# Side-chain swaps in a nanobody against SRP19

A glycine with an exposed backbone sits just past an arginine-rich helix in the signal recognition particle 19 kDa protein (SRP19) from Methanomicrobiales. It lies at the heart of the site that this 116-residue nanobody is modelled to bind.

Target: MEKGECILYPCYFNAALSRAEGRRVPRNIAAKGPNANDVERALRRLGIACQAEEHHHPAHWARHEGRIIATYTGKKEALIKKVARAIEVRK

Starting nanobody: QVQLVESGGGLVQPGGRLRLSCAASGFTFDEYGMQWYRQSPGTERELVAAIGYEGIPSDYGDSVKGRFTISRDNAKTTVYLEMNSLKPEDTATYYCSAFDRRGRYWGRGTQVTVSS

The two are predicted to dock like this:
């Protein structure tokens, strides 16, 4: 049974964070200070249906960033990498 | 207002082929990702395929990988689902979908029946 929902937090993609702080991609494909809108925009670019929620990341610093629920049937780690590559890089 | 109209469904034997089309209007088509879903009686609607607005497929359901191909033609504001090697378990109503911040839009669906 493949439900196809993945929860994504902006911290997964944040180049300024260590992996212990929540980053889940290598820094060379991470973004500077990504927010929920950046993640949502990347998912729309990929054609992946999603909904933003005003939920705190459980780990503190991101308590007002929200999270994104994405419809995806593959592995979450693969989606995270696709999203990282689709995020517009901030300088 | 958003309109999505599916066509191309029908009755086909196992191993057969069908091409579904979804004509879209009422929004800026080349700025939206598009999806195909399907639903059989007694089941939840499930994702079949997704495609980004640049024309690159981004997801296929595990049961259709290698057999179905999603594509789009932005000049015709149409998304397609090419279905090959059809099986009885592909029998379902197929829905075209577009998604934005306000929610998801659905077509009325087109029936695909795969039977001997």
């Amino acid at each position: 049974m493949e439900k196809g929902e993945c929860i994504l937090y902006p911290c997964y993609f944040n180049a300024a964070l260590s992996r212990a702080e929540g980053r889940r991609v290598p820094r060379n494909i991470a973004a500077k200070g990504p927010n929920a809108n950046d993640v949502e925009r990347a998912l729309r670019r990929l054609g992946i249906a999603c909904q933003a929620e005003e939920h705190h990341h459980p780990a503190h610093w991101a308590r007002h960033e929200g999270r994104i629920i994405a419809t995806y049937t593959g592995k979450k780690e693969a989606l995270i990498k696709k999203v990282a590559r689709a995020i517009e890089v901030r300088k | 207002q958003v309109q999505l109209v599916e066509s191309g469904g029908g009755l086909v034997q196992p191993g057969g082929r069908l091409r579904l089309s979804c004509a879209a209007s009422g929004f800026t088509f080349d700025e939206y990702g598009m999806q195909w879903y399907r639903q059989s009686p007694g089941t939840e609607r499930e994702l079949v395929a997704a495609i980004g607005y640049e024309g690159i497929p981004s997801d296929y359901g595990d049961s259709v990988k290698g057999r179905f191909t999603i594509s789009r033609d932005n000049a015709k504001t149409t998304v397609y689902l090419e279905m090959n090697s059809l099986k009885p378990e592909d029998t379902a109503t197929y829905y075209c979908s577009a998604f934005d911040r306000r929610g998801r839009y659905w077509g009325r669906g087109t029936q695909v029946t795969v039977s001997s």

Every structure and binding change here is a computational prediction, not an observation. Numbering is sequential along each chain, with no antibody scheme. Swaps are always in the binder, and each candidate is built on and compared with the reference, the best design so far.

The glycine is target G47. The helix before it carries R41, R44, R45 and L46, and after it come I48, A49 and C50. Target T71, Y72, T73 and K82 lie nearby.

## G52→I

Problem. Is G52→I, in CDR2, predicted to make a stronger binder?

Solution. No, a weaker one, with no reliable pose. Binder G52 makes a backbone-to-backbone hydrogen bond with target L46. So close an approach probably leaves no room for a branched side chain.

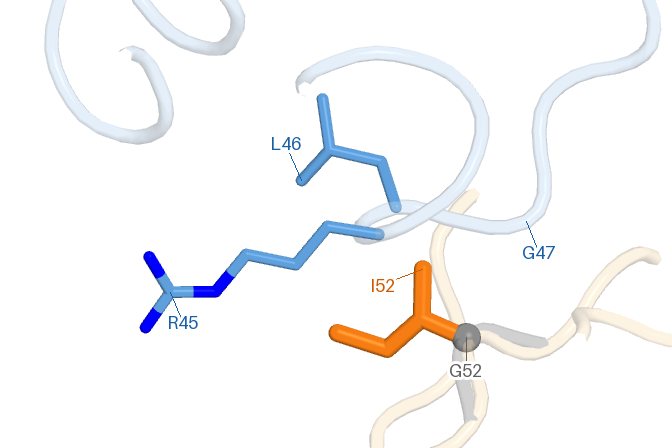
G52→I laid onto the reference pose near target R45, L46 and G47, with old side chains gray, new ones orange and target residues blue. Only one of the repeated predictions is pictured each time, with dashes for its possible hydrogen bonds; a bond that most other predictions lack is treated as absent in the text.

## G33→A and F99→Y

Problem. Is the predicted effect of G33→A in CDR1 with F99→Y in CDR3 positive, negative or null?

Solution. Negative, and the placement becomes uncertain. In the reference, G33 grazes target R44 and G47, while F99 rests on target R44, A49 and C50. The added methyl or hydroxyl could crowd the site, but this pair cannot tell us which.

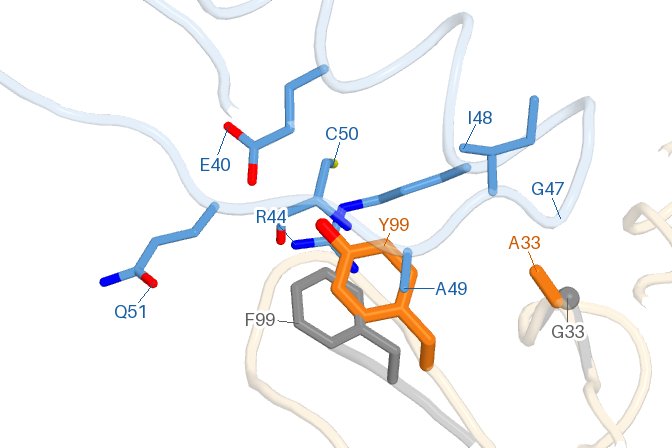
G33→A and F99→Y laid onto the reference pose near target R44, G47, A49 and C50.

## G52→M

Problem. Does G52→M leave predicted binding intact?

Solution. No, it impairs it, again without a dependable pose. Methionine is unbranched and flexible, yet also loses. This suggests that having a side chain at all hinders the backbone's approach to target L46.

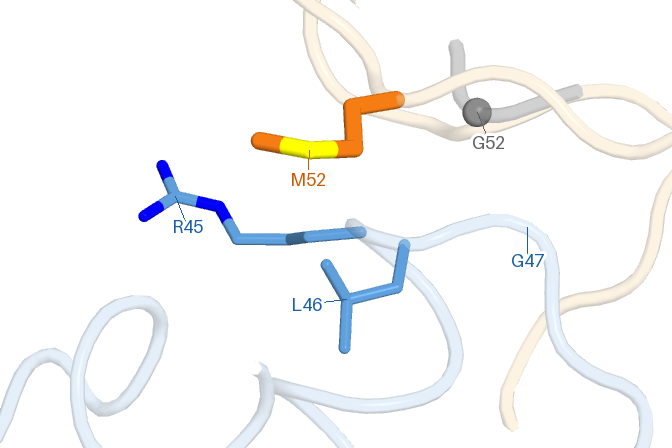
G52→M with target R45, L46 and G47.

## S58→R

Problem. Would S58→R, in CDR2, be expected to outcompete the reference?

Solution. No, plausibly it would lose. S58 hydrogen-bonds to the backbone of target L46 and lies against target I48. The candidate has no trustworthy pose, but a long, positive side chain may be a poor fit near target K82.

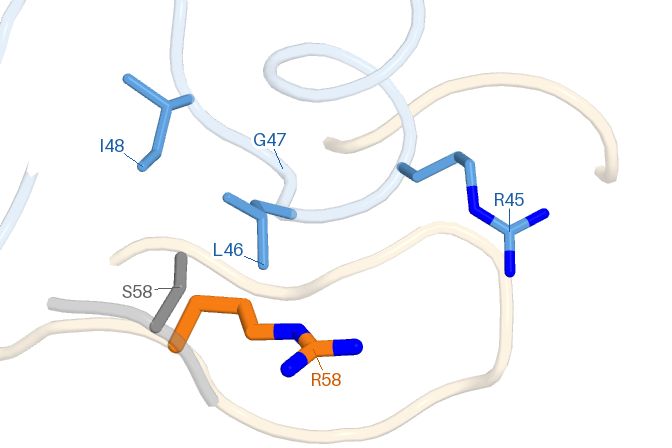
S58→R with target R45, L46, G47 and I48.

## G33→S

Problem. Is the G33→S candidate a stronger binder in the model?

Solution. No, it is weaker, and its pose is unresolved. This time position 33 changes alone. Glycine only brushes target R44 and G47, so its value may lie in its small size or the backbone angles it permits.

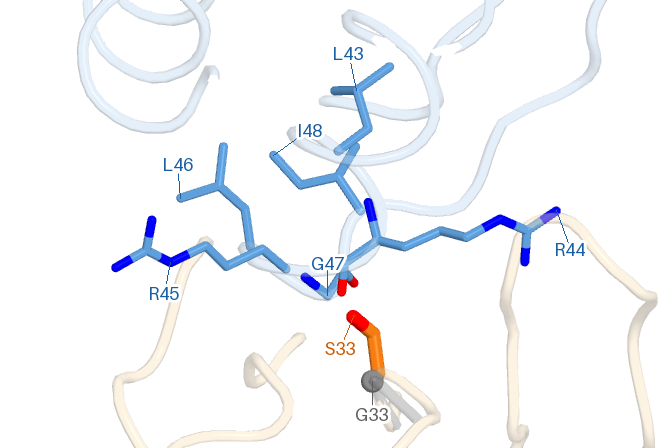
G33→S laid onto the reference pose near target R44, R45, L46 and G47.

## S58→N

Problem. Is the computed effect of S58→N on affinity positive, negative or null?

Solution. Positive. Asparagine keeps the hydrogen bond to the target L46 backbone, trades packing on target I48 for packing on L46 and K82, and adds a hydrogen bond to K82. An amide can both donate and accept, which seems to let it bridge a backbone carbonyl and a lysine. This candidate becomes the reference.

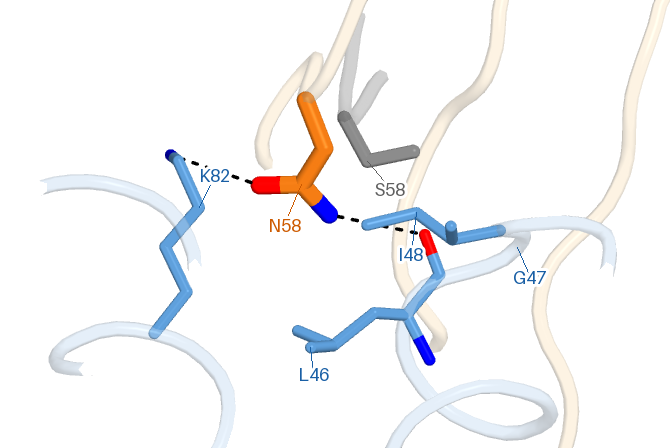
S58→N with target L46, I48 and K82.

## F99→Q and R101→S

Problem. Do F99→Q and R101→S, both in CDR3, leave predicted binding intact?

Solution. Yes, and they improve it. F99 lies against target R44 and A49 in the reference. Glutamine keeps R44, exchanges A49 for C50 and hydrogen-bonds to the C50 backbone. R101 has no lasting target contact, while serine just reaches target R44.

The new bond may help, as may removing a positive charge near an arginine, but neither swap is tested alone. Both carry forward.

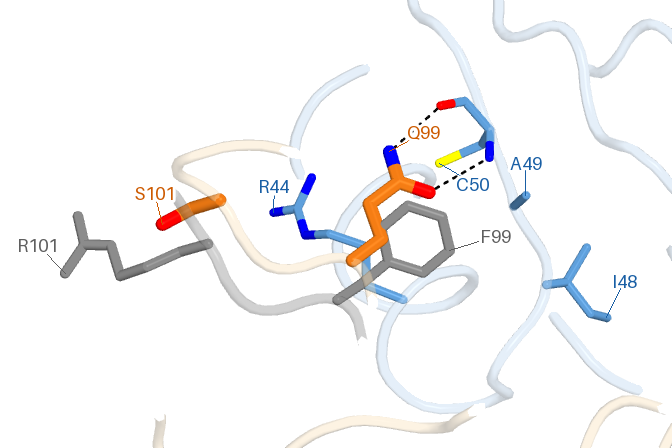
F99→Q and R101→S with target R44, A49 and C50.

## Y53→K

Problem. Would Y53→K, in CDR2, be expected to outcompete the reference?

Solution. Plausibly not; they look evenly matched. Lysine keeps tyrosine's backbone-to-backbone bond with target R45 and its packing there, losing only a further hydrogen bond to that residue. The backbone and a side chain long enough to lie against R45 may be what count. The reference keeps Y53.

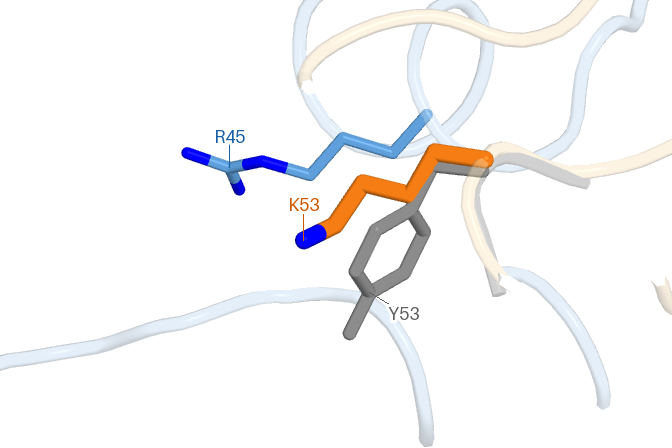
Y53→K with target R45.

## D59→N

Problem. Is D59→N, in CDR2, predicted to make a stronger binder?

Solution. No, a far weaker one. D59 packs against target Y72 and T73 and hydrogen-bonds to both the backbone and side chain of T73. Asparagine keeps all this except the T73 packing, and adds a bond to the target T71 backbone, while binder N58 gains contact with target I48.

These contacts do not explain so large a loss. Perhaps the carboxylate accepts hydrogen bonds better, or its charge suits this basic target.

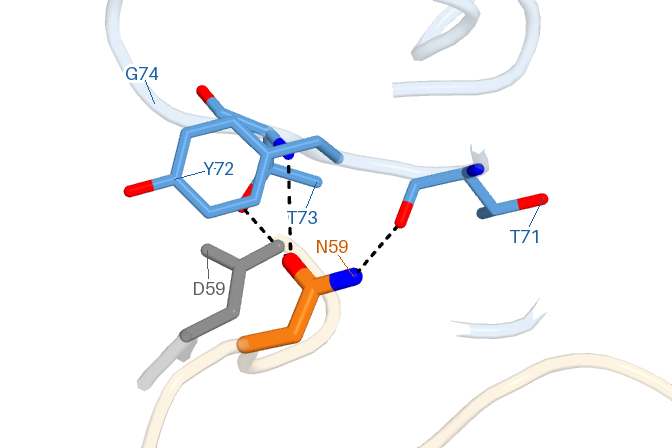
D59→N with target T71, Y72, T73 and G74.

## N58→Y

Problem. Is the predicted effect of N58→Y positive, negative or null?

Solution. Negative. The ring packs against target L46 and K82, but asparagine's hydrogen bonds to both disappear. Together with the arginine result, this suggests that position 58 needs a compact polar group more than bulk.

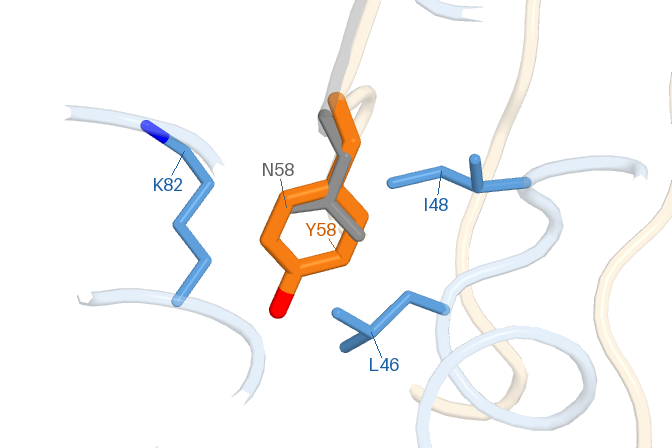
N58→Y with target L46, I48 and K82.

## E31→Y and I51→T

Problem. Do E31→Y in CDR1 and I51→T in CDR2 leave modelled binding intact?

Solution. No, they impair it severely, and the binder takes a different pose. E31 skims target R45, whereas tyrosine skims R44. I51 lightly touches target L46 and G47, and threonine has no consistent contact.

Such faint contacts explain little. Losing an acid near the arginines could matter, as could disturbing the support beneath CDR2, and the two cannot be separated.

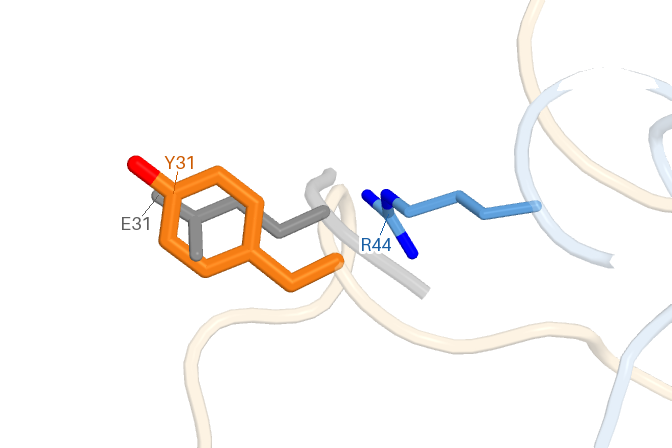
E31→Y near target R44, with the old binder laid onto the new pose.

## G33→D and G52→Q

Problem. Would G33→D with G52→Q be expected to outcompete the reference?

Solution. No, plausibly it would lose by a wide margin, and no convincing pose emerges. In this reference both glycines bond backbone to backbone, G33 with target R44 and G52 with target L46. An acid might seem suited to R44, but crowding probably outweighs any attraction. The blame cannot be divided, though each position has already lost with a single swap.

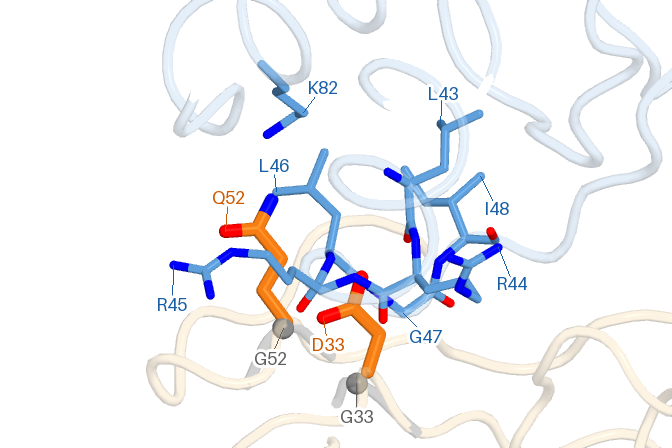
G33→D and G52→Q laid onto the reference pose near target R44, R45, L46 and G47.

## Y32→W

Problem. Is Y32→W, in CDR1, predicted to make a stronger binder?

Solution. Yes, stronger. Tyrosine rests on target R44 alone, while tryptophan spans R41, R44 and R45. Its broad, electron-rich ring suits the flat, positive ends of arginines, which probably drives the gain.

The backbones of binder E31 and D100 also gain hydrogen bonds to target R45 and R44, respectively, although binder Y53 loses one to R45. W32 joins the reference.

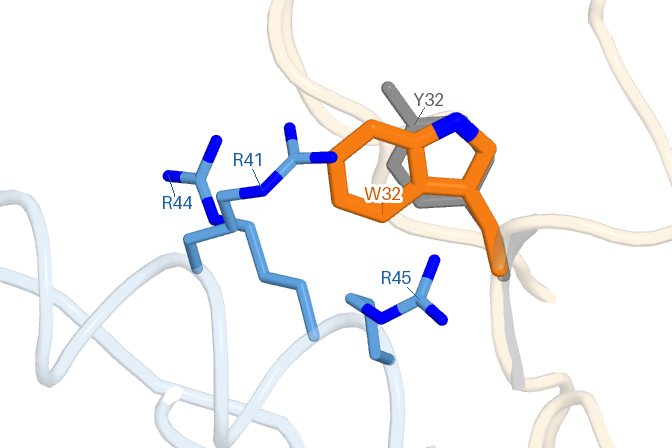
Y32→W with target R41, R44 and R45.

## M34→R

Problem. Is the computed effect of M34→R, in CDR1, positive, negative or null?

Solution. Negative. Either residue makes only marginal contact with target G47. Binder Q99 gains packing on target C50, but the new backbone bonds from E31 and D100 vanish. This methionine usually points into a nanobody's core, so a charge here may unsettle the binding loops. M34 stays.

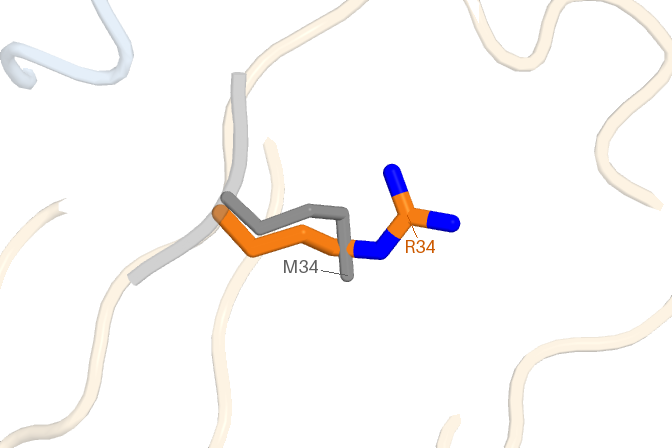
M34→R, with no target residue close enough to be drawn.

## A50→L

Problem. Does A50→L, in CDR2, leave predicted binding intact?

Solution. No, it impairs it. Alanine scarcely meets target G47, whereas leucine presses on G47 and I48. Binder E31 gains a salt bridge with target R41 but also nears the like-charged target E88.

Meanwhile binder L47 leaves target T71, and binder Y60 and Q99 lose their hydrogen bonds to target T73 and C50. Leucine may act as a wedge, gaining local contact at its neighbours' expense.

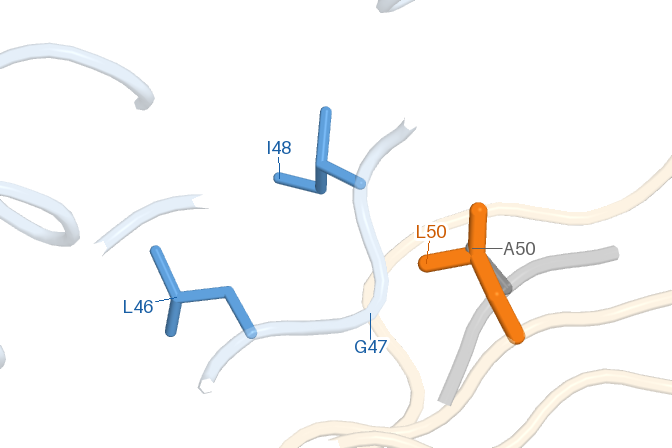
A50→L with target L46, G47 and I48.

## A50→L and D59→A

Problem. Would A50→L with D59→A be expected to outcompete the reference?

Solution. No, plausibly it would lose badly, and the pose shifts. L50 packs on target I48. A59 still touches target Y72 but loses all of aspartate's contacts with T73.

Binder W32 slips off target R41 and R45, and the E31 backbone bond moves from target R45 to R44. Binder Y53 and E54 gain packing on target R44 and R45, respectively. Since A50→L alone costs less, the extra loss points to D59 as an anchor.

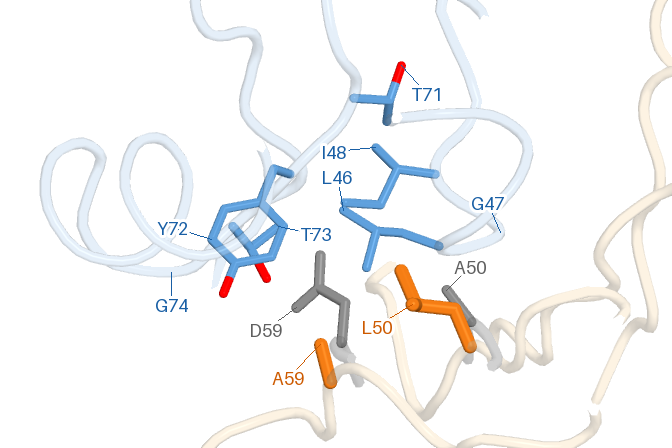
A50→L and D59→A with target G47, I48, Y72 and T73.

## The resulting design

The best design carries Y32→W, S58→N, F99→Q and R101→S. It is predicted to bind far better than the starting nanobody, with a confidently modelled interface.

Final nanobody: QVQLVESGGGLVQPGGRLRLSCAASGFTFDEWGMQWYRQSPGTERELVAAIGYEGIPNDYGDSVKGRFTISRDNAKTTVYLEMNSLKPEDTATYYCSAQDSRGRYWGRGTQVTVSS

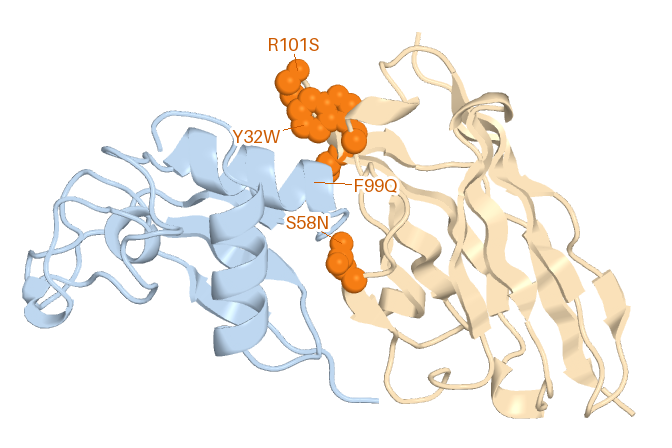
The whole final complex, with the target pale blue, the binder pale orange and side chains that differ from the start as orange spheres.

## What this target wants

The predictions favor a close fit to the exposed backbone from target R44 to G47. Binder G33, G52 and Y53 pair with it backbone to backbone, and binder Q35 hydrogen-bonds to it at G47. Keep glycine at 33 and 52, while 53 tolerates lysine as well as tyrosine.

Around this core, they favor tryptophan at binder position 32 across the target's arginines, asparagine at 58 between target L46 and K82, and aspartate at 59 against target T73. Glutamine at 99, reaching the target C50 backbone, is favored together with serine at 101.

They disfavor bulk at binder positions 50 and 58, arginine at 34, loss of the acid at 59, and the pairing of Y31 with T51. Added packing does not appear to pay when it costs well-placed hydrogen bonds.